Student: A lysine sits amid a mostly helical patch on this target, a Rid family detoxifying hydrolase from Dasania. How does the nanobody meet it?

Target: MKVFLFITLMLTAASTMLQAQTTGQNASLPQVEYVAAQGLPFSDVVQVGNMLYLSGQIGYDNKLDGLVAGGITAETQQAMENIKQLLIARGSSMDKIIRCTVMLADMSDFAKMNSIYVSFFDKHYPARSTFGVNGLALDAKVEIECSATL

Starting nanobody: QVQLVESGGGLVQAGGSLRLSCAASESISNIDVMGWFRQAPGPEREFVATIDLTDDDTYYRNSVKGRFTISRDNAKNTVYLQMNNMKPEDTAVYYCAAFVFYNPGSDGGAIYWGQGTQVTVSS

Computed backbone of the complex, before any changes:
Amino acid sequence: MKVFLFITLMLTAASTMLQAQTTGQNASLPQVEYVAAQGLPFSDVVQVGNMLYLSGQIGYDNKLDGLVAGGITAETQQAMENIKQLLIARGSSMDKIIRCTVMLADMSDFAKMNSIYVSFFDKHYPARSTFGVNGLALDAKVEIECSATL
Amino acid sequence: QVQLVESGGGLVQAGGSLRLSCAASESISNIDVMGWFRQAPGPEREFVATIDLTDDDTYYRNSVKGRFTISRDNAKNTVYLQMNNMKPEDTAVYYCAAFVFYNPGSDGGAIYWGQGTQVTVSS
């Protein structure tokens, strides 16, 4: 009778410790996935757990193989659409964006950029920094980098 | 603080015309961009047309280009949206917005919205 009680107690303790150990290991490290931009020295997206980190987007249109015409307003529209498509491809959406950084080649373009940027959000705006730079790739007028949740 | 008052909304038959007005409470010389946005039934508000009040540069949503014209009258502190050849898909609440590059007391520019005016296009 005493021997069976000790065996039963040890089996239940081992089962409890195994469950706790397994649970702890499964929750210890976030997974990281790199979504390559083919042939380029950066990823389009890096996923860390439930977080998505996007490379900056300019007003580049793959159909045109270049920047869209129409200046800052058209370039902002296209850059935001590129962000939207990257998020959709990862199972996210524009309402999941938590932070954006807006880089302007000319700070006088701020209000035009803003007038398009706001149309991509419904209930909430993400945290944001906006600042001027001395130049952007392909002589773009704007580059926008966002991070989102899943 | 800028207050915006929209007017000119209503019911119009398909193919008809309507002119929206947006009167600002302050001189529009202190505003960098004004524009029109619309929200049909559903969650998303979409841009329609914008005008840069520093250089009169205009930008239009593709679906309204050639049908809608944005303009301004500085003496009346008013921006207009002339809507021609209207279609049922133009039915929405139309909002005027004003964008200021830098407004003391706000971070990173200010956005002012009107209350909206209903536009309904019957088929």
């Amino acid at each position: 009778m005493k021997v069976f009680l000790f065996i039963t107690l040890m089996l239940t303790a081992a089962s409890t410790m195994l469950q706790a150990q397994t649970t702890g290991q499964n929750a210890s490290l976030p997974q990281v996935e790199y979504v390559a931009a083919q042939g380029l020295p950066f990823s389009d997206v890096v996923q860390v757990g439930n977080m998505l980190y996007l490379s900056g987007q300019i007003g580049y249109d793959n159909k045109l193989d270049g920047l869209v015409a129409g200046g800052i307003t058209a370039e902002t529209q296209q850059a935001m659409e590129n962000i939207k498509q990257l998020l959709i491809a990862r199972g996210s959406s524009m309402d999941k964006i938590i932070r954006c950084t807006v880089m302007l080649a000319d700070m006088s373009d701020f209000a035009k950029m803003n007038s398009i940027y706001v149309s991509f959000f419904d209930k909430h705006y993400p945290a944001r920094s906006t600042f001027g730079v001395n130049g952007l790739a392909l002589d773009a007028k704007v580059e926008i980098e966002c991070s989102a949740t899943l | 603080q800028v207050q915006l008052v929209e007017s000119g909304g209503g019911l119009v038959q398909a193919g008809g015309s309507l002119r929206l007005s947006c009167a600002a409470s302050e001189s529009i010389s202190n505003i960098d961009v004004m524009g029109w946005f619309r929200q049909a039934p559903g969650p998303e508000r979409e841009f329609v047309a914008t005008i840069d009040l520093t250089d009169d540069d205009t930008y239009y949503r593709n679906s309204v280009k050639g049908r809608f014209t944005i303009s301004r009258d500085n003496a009346k502190n008013t921006v207009y949206l002339q809507m021609n050849n209207m279609k049922p898909e133009d039915t929405a609440v139309y909002y005027c917005a004003a964008f200021v590059f830098y407004n003391p007391g706000s971070d990173g520019g200010a956005i002012y919205w009107g209350q909206g005016t209903q536009v309904t296009v019957s088929s």

Tutor: That is target Lys112, which forms salt bridges with the binder's CDR2 residues Asp52, Asp55 and Asp57, numbering sequentially along each chain. CDR3 and framework aromatics cover the nearby helical surface. All structures here, and all verdicts on binding, are computed rather than measured.

Student: Binder Phe101 in CDR3 rests against target Met107 and Phe110. Would F101Q give me a better binder?

Tutor: Yes, a better predicted binder, and it becomes the current lead. Gln101 has no steady contact, but binder Tyr102 now reaches target Phe110, Phe99 reaches target Ala111, and Gln39 hydrogen-bonds to target Asp122. Removing the ring may let the loop settle differently.

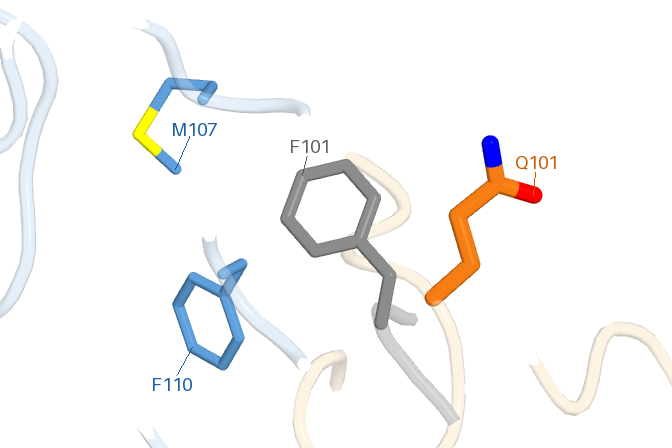
F101Q beside target Met107 and Phe110, with the old side chain gray, the new one orange and target residues blue. In every panel, a dashed line is a polar contact in that particular model; the text goes by what most predictions agree on, which may be fewer bonds.

Student: Binder Tyr102 lies on target Met107 and Phe110. What happens with Y102F?

Tutor: Predicted binding stays put, so the lead stands. Phenylalanine keeps those contacts, suggesting the hydroxyl adds little.

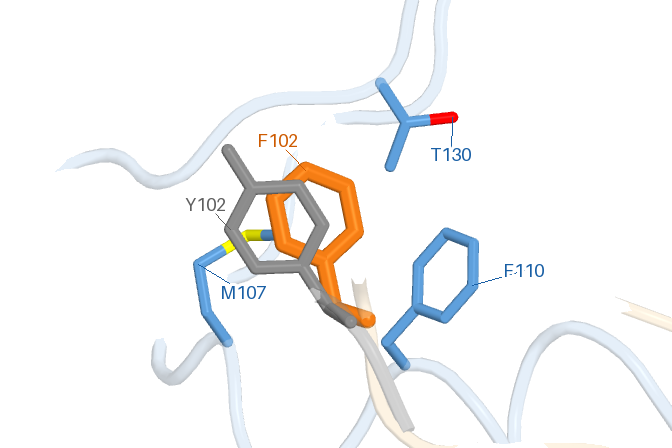
Y102F with target Met107, Phe110 and Thr130.

Student: Is Y102E, which swaps that same ring for an acid, worse than the current lead?

Tutor: No, it is modelled as equivalent, and is not kept. Glu102 leaves Met107 and Phe110, and binder Asp55 loses its salt bridge. New contacts, including a bridge from binder Glu44 to target Lys84, may compensate.

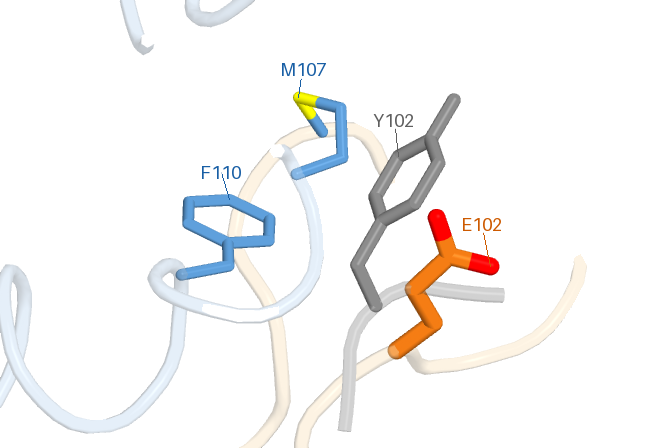
Y102E with target Met107 and Phe110.

Student: Binder Val33 touches target Ala111 and Lys112, Asp52 pairs with that lysine, Tyr59 meets target Thr73, and Phe99 covers target Ala111, Asn114, Ser115 and Val118. Would V33T, D52G, Y59Q and F99Y together improve things?

Tutor: No, the prediction is a far worse binder, with no reliable placement on the target. No single mutation can be blamed.

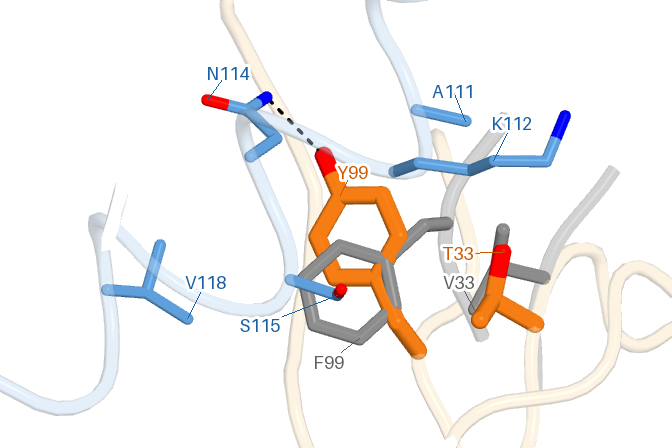
F99Y and V33T with target Ala111, Lys112, Asn114, Ser115 and Val118.

Student: Suppose I combine F99V, on that same helix, with G108I, where the binder's glycine grazes target Phe110. What happens?

Tutor: Computed binding falls sharply. Ile108 settles against Phe110, but Val99 no longer reaches target Val118, and binder Gln39 loses its hydrogen bond. Valine may be too short, though the two mutations are not separated.

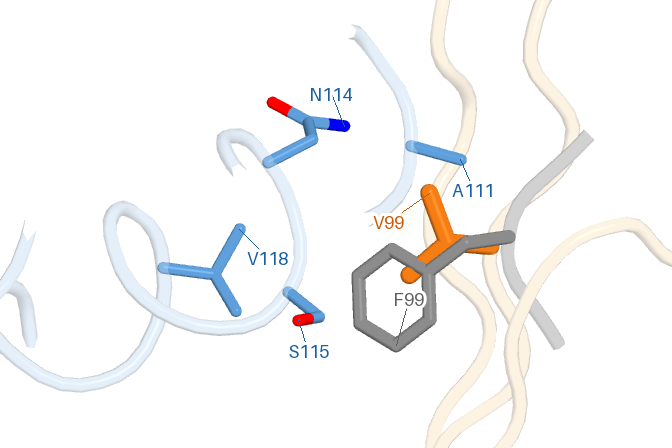
F99V with target Ala111, Asn114, Ser115 and Val118.

Student: Is F99H alone, putting a different ring on that helix, worse than the lead?

Tutor: Yes, far worse in the prediction, and no convincing complex emerges. Histidine is smaller and more polar, so the surface from target Ala111 to Val118 probably favors a broad, nonpolar ring.

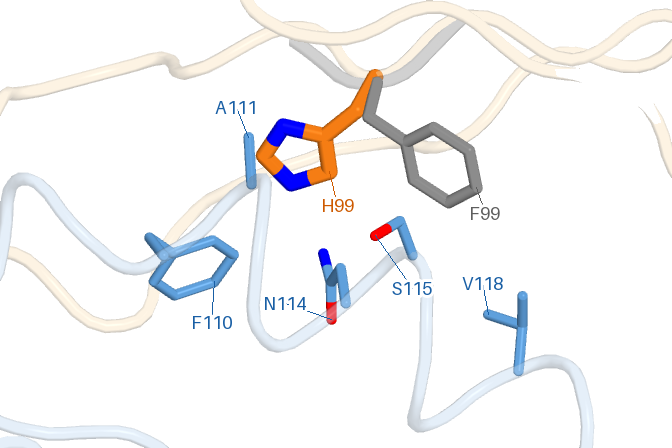
F99H laid onto the earlier design's pose, with target Phe110, Ala111, Asn114, Ser115 and Val118.

Student: Next to Phe99 and its helix contacts, binder Val100 brushes target Ala111. Would F99S with V100D bind better?

Tutor: No, it is expected to bind far worse, and its position is uncertain. Losing the ring is a plausible cause, although the new charge could contribute.

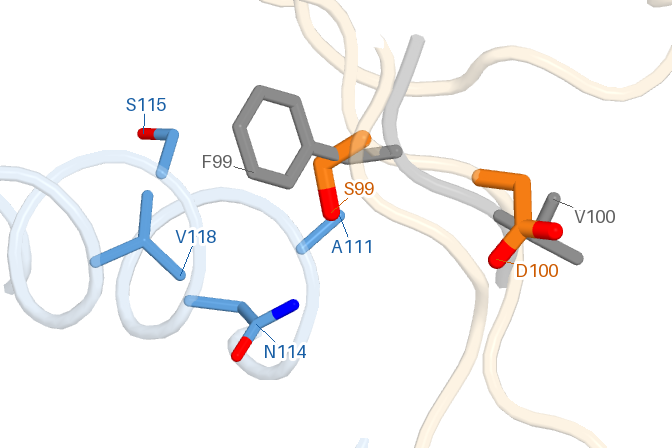
F99S and V100D with target Ala111, Asn114, Ser115 and Val118.

Student: In CDR1, Val33 sits against target Ala111 and Lys112. What does V33Y do?

Tutor: Predicted binding drops steeply, leaving no trustworthy pose. There may be too little room against the helix for tyrosine.

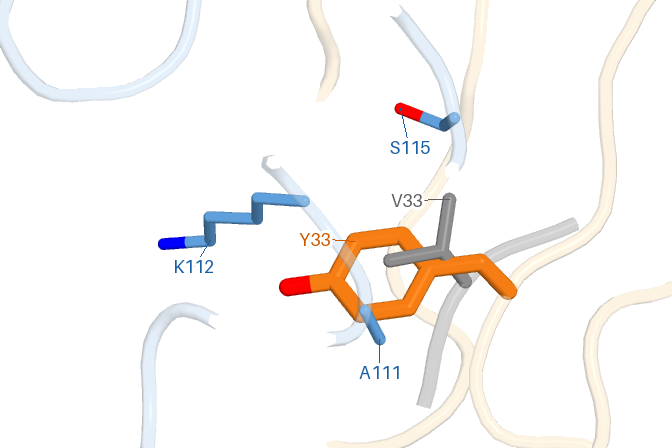
V33Y with target Ala111, Lys112 and Ser115.

Student: Binder Met34 has no lasting target contact, Asp57 bridges to target Lys112, Val100 skims target Ala111, and Tyr102 covers target Met107 and Phe110. Is the candidate with M34V, D57E, V100I and Y102F worse?

Tutor: No, it is predicted to be better, and all four enter the current lead. Their own contacts change little, but binder Gln101 now lies against target Ser108 and Phe110, and Tyr59 against target Ala74. A subtle repositioning may explain the gain, with no one mutation earning the credit.

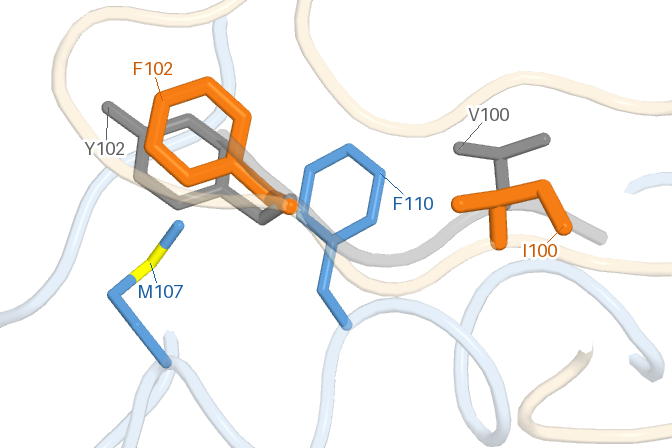
Y102F and V100I with target Met107 and Phe110.

Student: Binder Val33 still meets target Ala111 and Lys112, while Asp55 only grazes the lysine. Would V33Y with D55S give a better binder?

Tutor: No, a far worse one by prediction, without a dependable pose. That fits the result for V33Y alone.

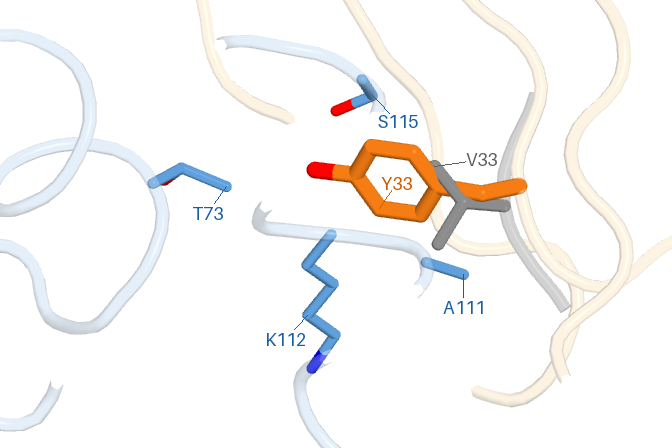
V33Y with target Thr73, Ala111, Lys112 and Ser115.

Student: Binder Asp52 and Glu57 pair with target Lys112, Asp55 brushes it, and Tyr59 covers target Thr73, Ala74 and Ile116. What happens with D52G, D55E, E57S and Y59F?

Tutor: Modelled binding holds level, and the lead is unchanged. Glu55 takes over the salt bridge, Ser57 hydrogen-bonds to the lysine, and Phe59 keeps the ring's contacts while adding target Gln77. The lysine's acidic partner can apparently move within CDR2.

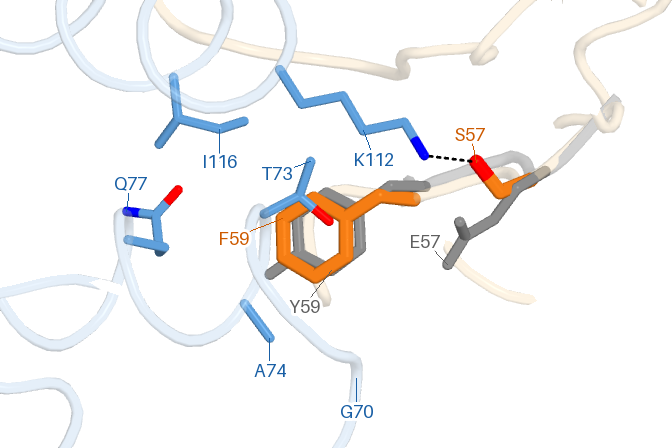
Y59F and E57S with target Thr73, Ala74, Gln77, Lys112 and Ile116.

Student: Binder Gln101 now hydrogen-bonds to the target backbone at Met107, Phe110 and Ala111, and Tyr59 sits as before. Is Y59T with Q101H worse?

Tutor: Yes, it is computed to be worse. Thr59 retains only target Thr73, and His101 makes no stable contact. Lost packing, lost hydrogen bonds or both could be responsible.

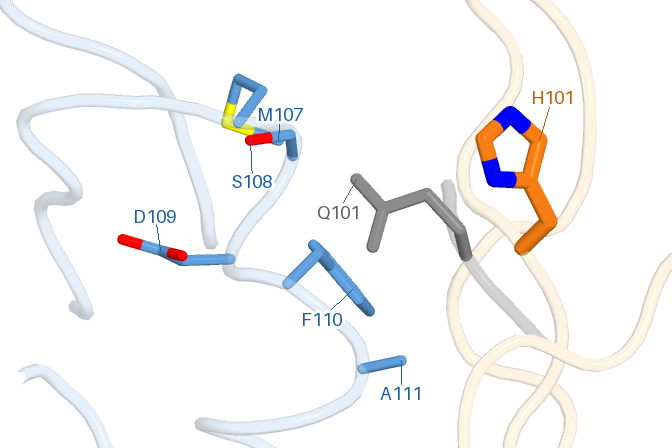
Q101H with target Met107, Ser108, Asp109, Phe110 and Ala111.

Student: Would Y59W with F99R bind better, replacing the binder's rings over target Ile116 and Val118 respectively?

Tutor: No, predicted binding is far worse, with no clear docking arrangement. Charged arginine probably suits the Phe99 site poorly, though tryptophan's bulk may also matter.

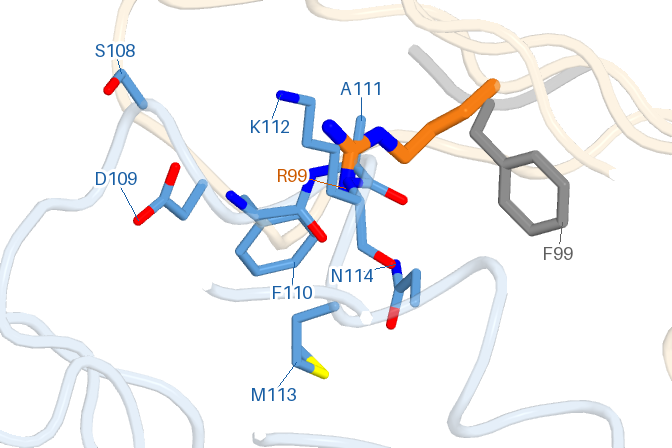
F99R laid onto the earlier design's pose, with target Ser108 through Asn114.

Student: The binder's Ile111 lightly touches target Asn114 and Val118. What follows from I111V?

Tutor: Expected binding stays about the same, and the lead stays too. Valine just brushes Asn114, so the missing methyl group seems unimportant.

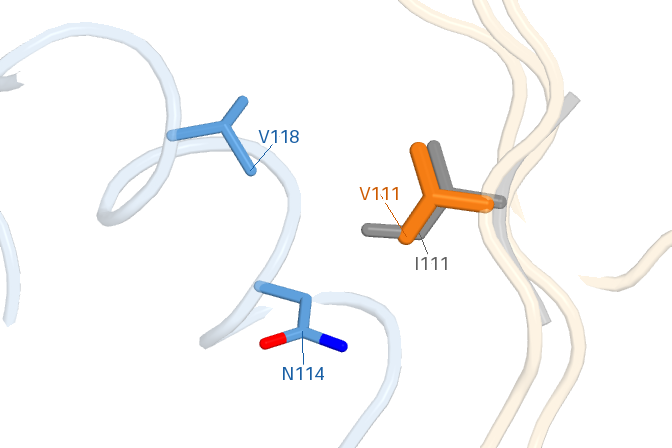
I111V with target Asn114 and Val118.

Student: D52I and D55G remove binder acids beside target Lys112, while Y59H and F99L replace the rings over target Ile116 and Val118. Is that candidate worse?

Tutor: Yes, far worse as modelled, and it cannot be placed with confidence. The causes are entangled, but it matches the other candidates lacking Phe99.

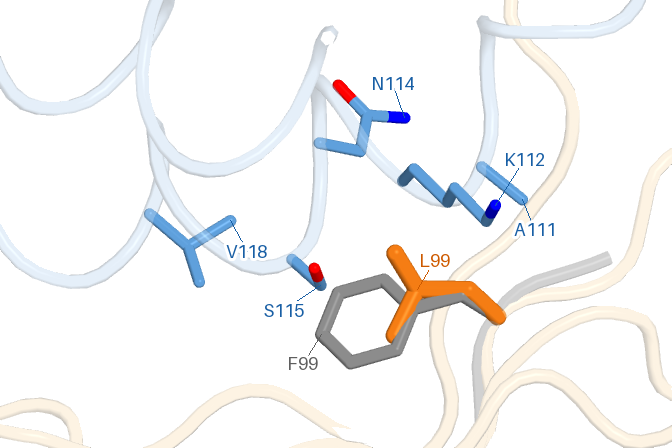
F99L laid onto the earlier design's pose, with target Ala111, Lys112, Asn114, Ser115 and Val118.

Student: Binder Ile100 skims target Phe110 and Ala111, and Phe102 rests on target Met107 and Phe110. Would I100T with F102M be an improvement?

Tutor: No, it gives an equivalent predicted binder and is set aside. Both positions keep their contacts, so flexible, nonpolar methionine seems able to stand in for the ring.

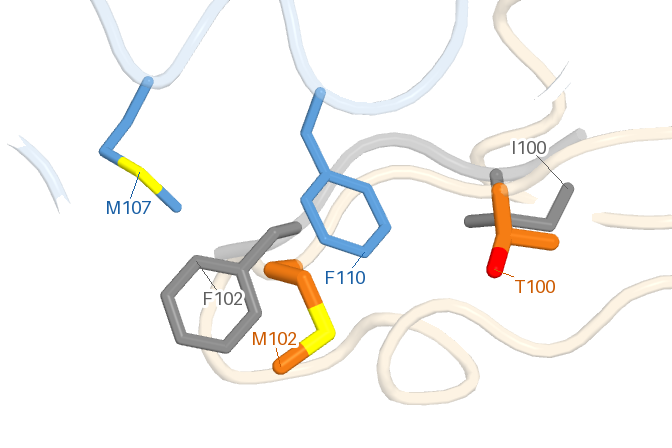
F102M and I100T with target Met107 and Phe110.

Student: Binder Thr50 just reaches target Thr73 and Ser115, while Pro104 has no consistent contact. What happens with T50V and P104R?

Tutor: Predicted binding increases, making this the current lead. Val50 presses against Ser115, Arg104 finds no steady partner, and binder Gln101 loses its hydrogen bond to target Met107. These contacts do not clearly explain the gain.

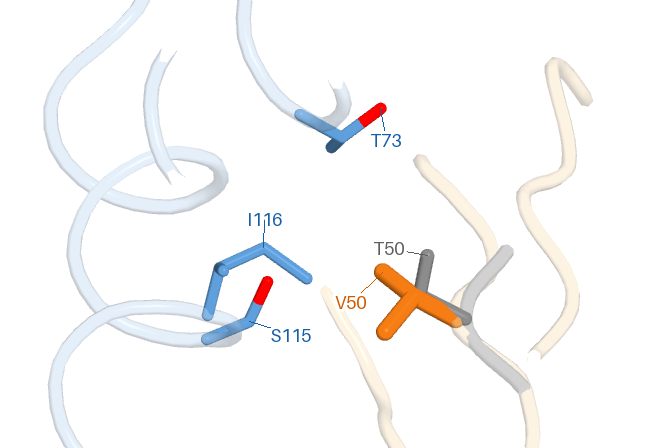
T50V with target Thr73, Ser115 and Ile116.

Student: With binder Val50 on target Ser115, and Ile111 grazing target Asn114 and Val118, is V50T plus I111V worse?

Tutor: No, it is computed as equivalent, so the lead remains. Both new side chains touch only lightly, and binder Gln39 hydrogen-bonds to target Asp122. Val50 thus looks dispensable, which hints that Arg104 helps, though P104R is never tested alone.

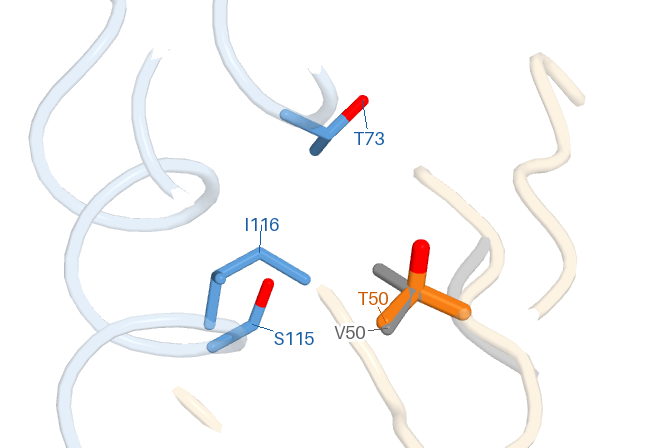
V50T with target Thr73, Ser115 and Ile116.

Student: Which design comes out best overall?

Tutor: The one carrying M34V, T50V, D57E, V100I, F101Q, Y102F and P104R. It is predicted to bind far better than the start, with moderate confidence in its interface.

Final nanobody: QVQLVESGGGLVQAGGSLRLSCAASESISNIDVVGWFRQAPGPEREFVAVIDLTDDETYYRNSVKGRFTISRDNAKNTVYLQMNNMKPEDTAVYYCAAFIQFNRGSDGGAIYWGQGTQVTVSS

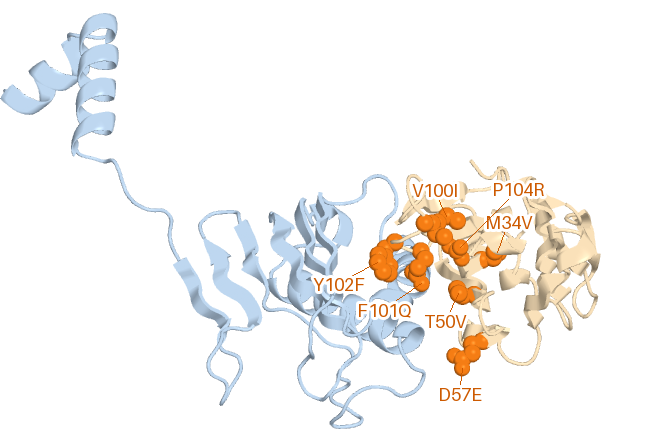
The final complex, with the target pale blue, the binder pale orange and side chains that differ from the start as orange spheres.

Student: So what does this target want from a binder?

Tutor: The predictions favor phenylalanine at binder position 99, spanning target Ala111 to Val118, and compact valine at 33. They favor glutamine at 101, which can hydrogen-bond to the target backbone, and an acid in CDR2 facing target Lys112, supplied by Asp52 in the final design. Tyrosine or phenylalanine at binder position 59 covers target Thr73, Ala74 and Ile116, while position 102 is tolerant. The binder's Phe37, Phe47 and Trp113 add packing around target Ile116 and Val118, but are never varied.

The clearest things to avoid are tyrosine at 33 and histidine at 99. Every other replacement of Phe99 also comes with far worse predicted binding, though always alongside other mutations.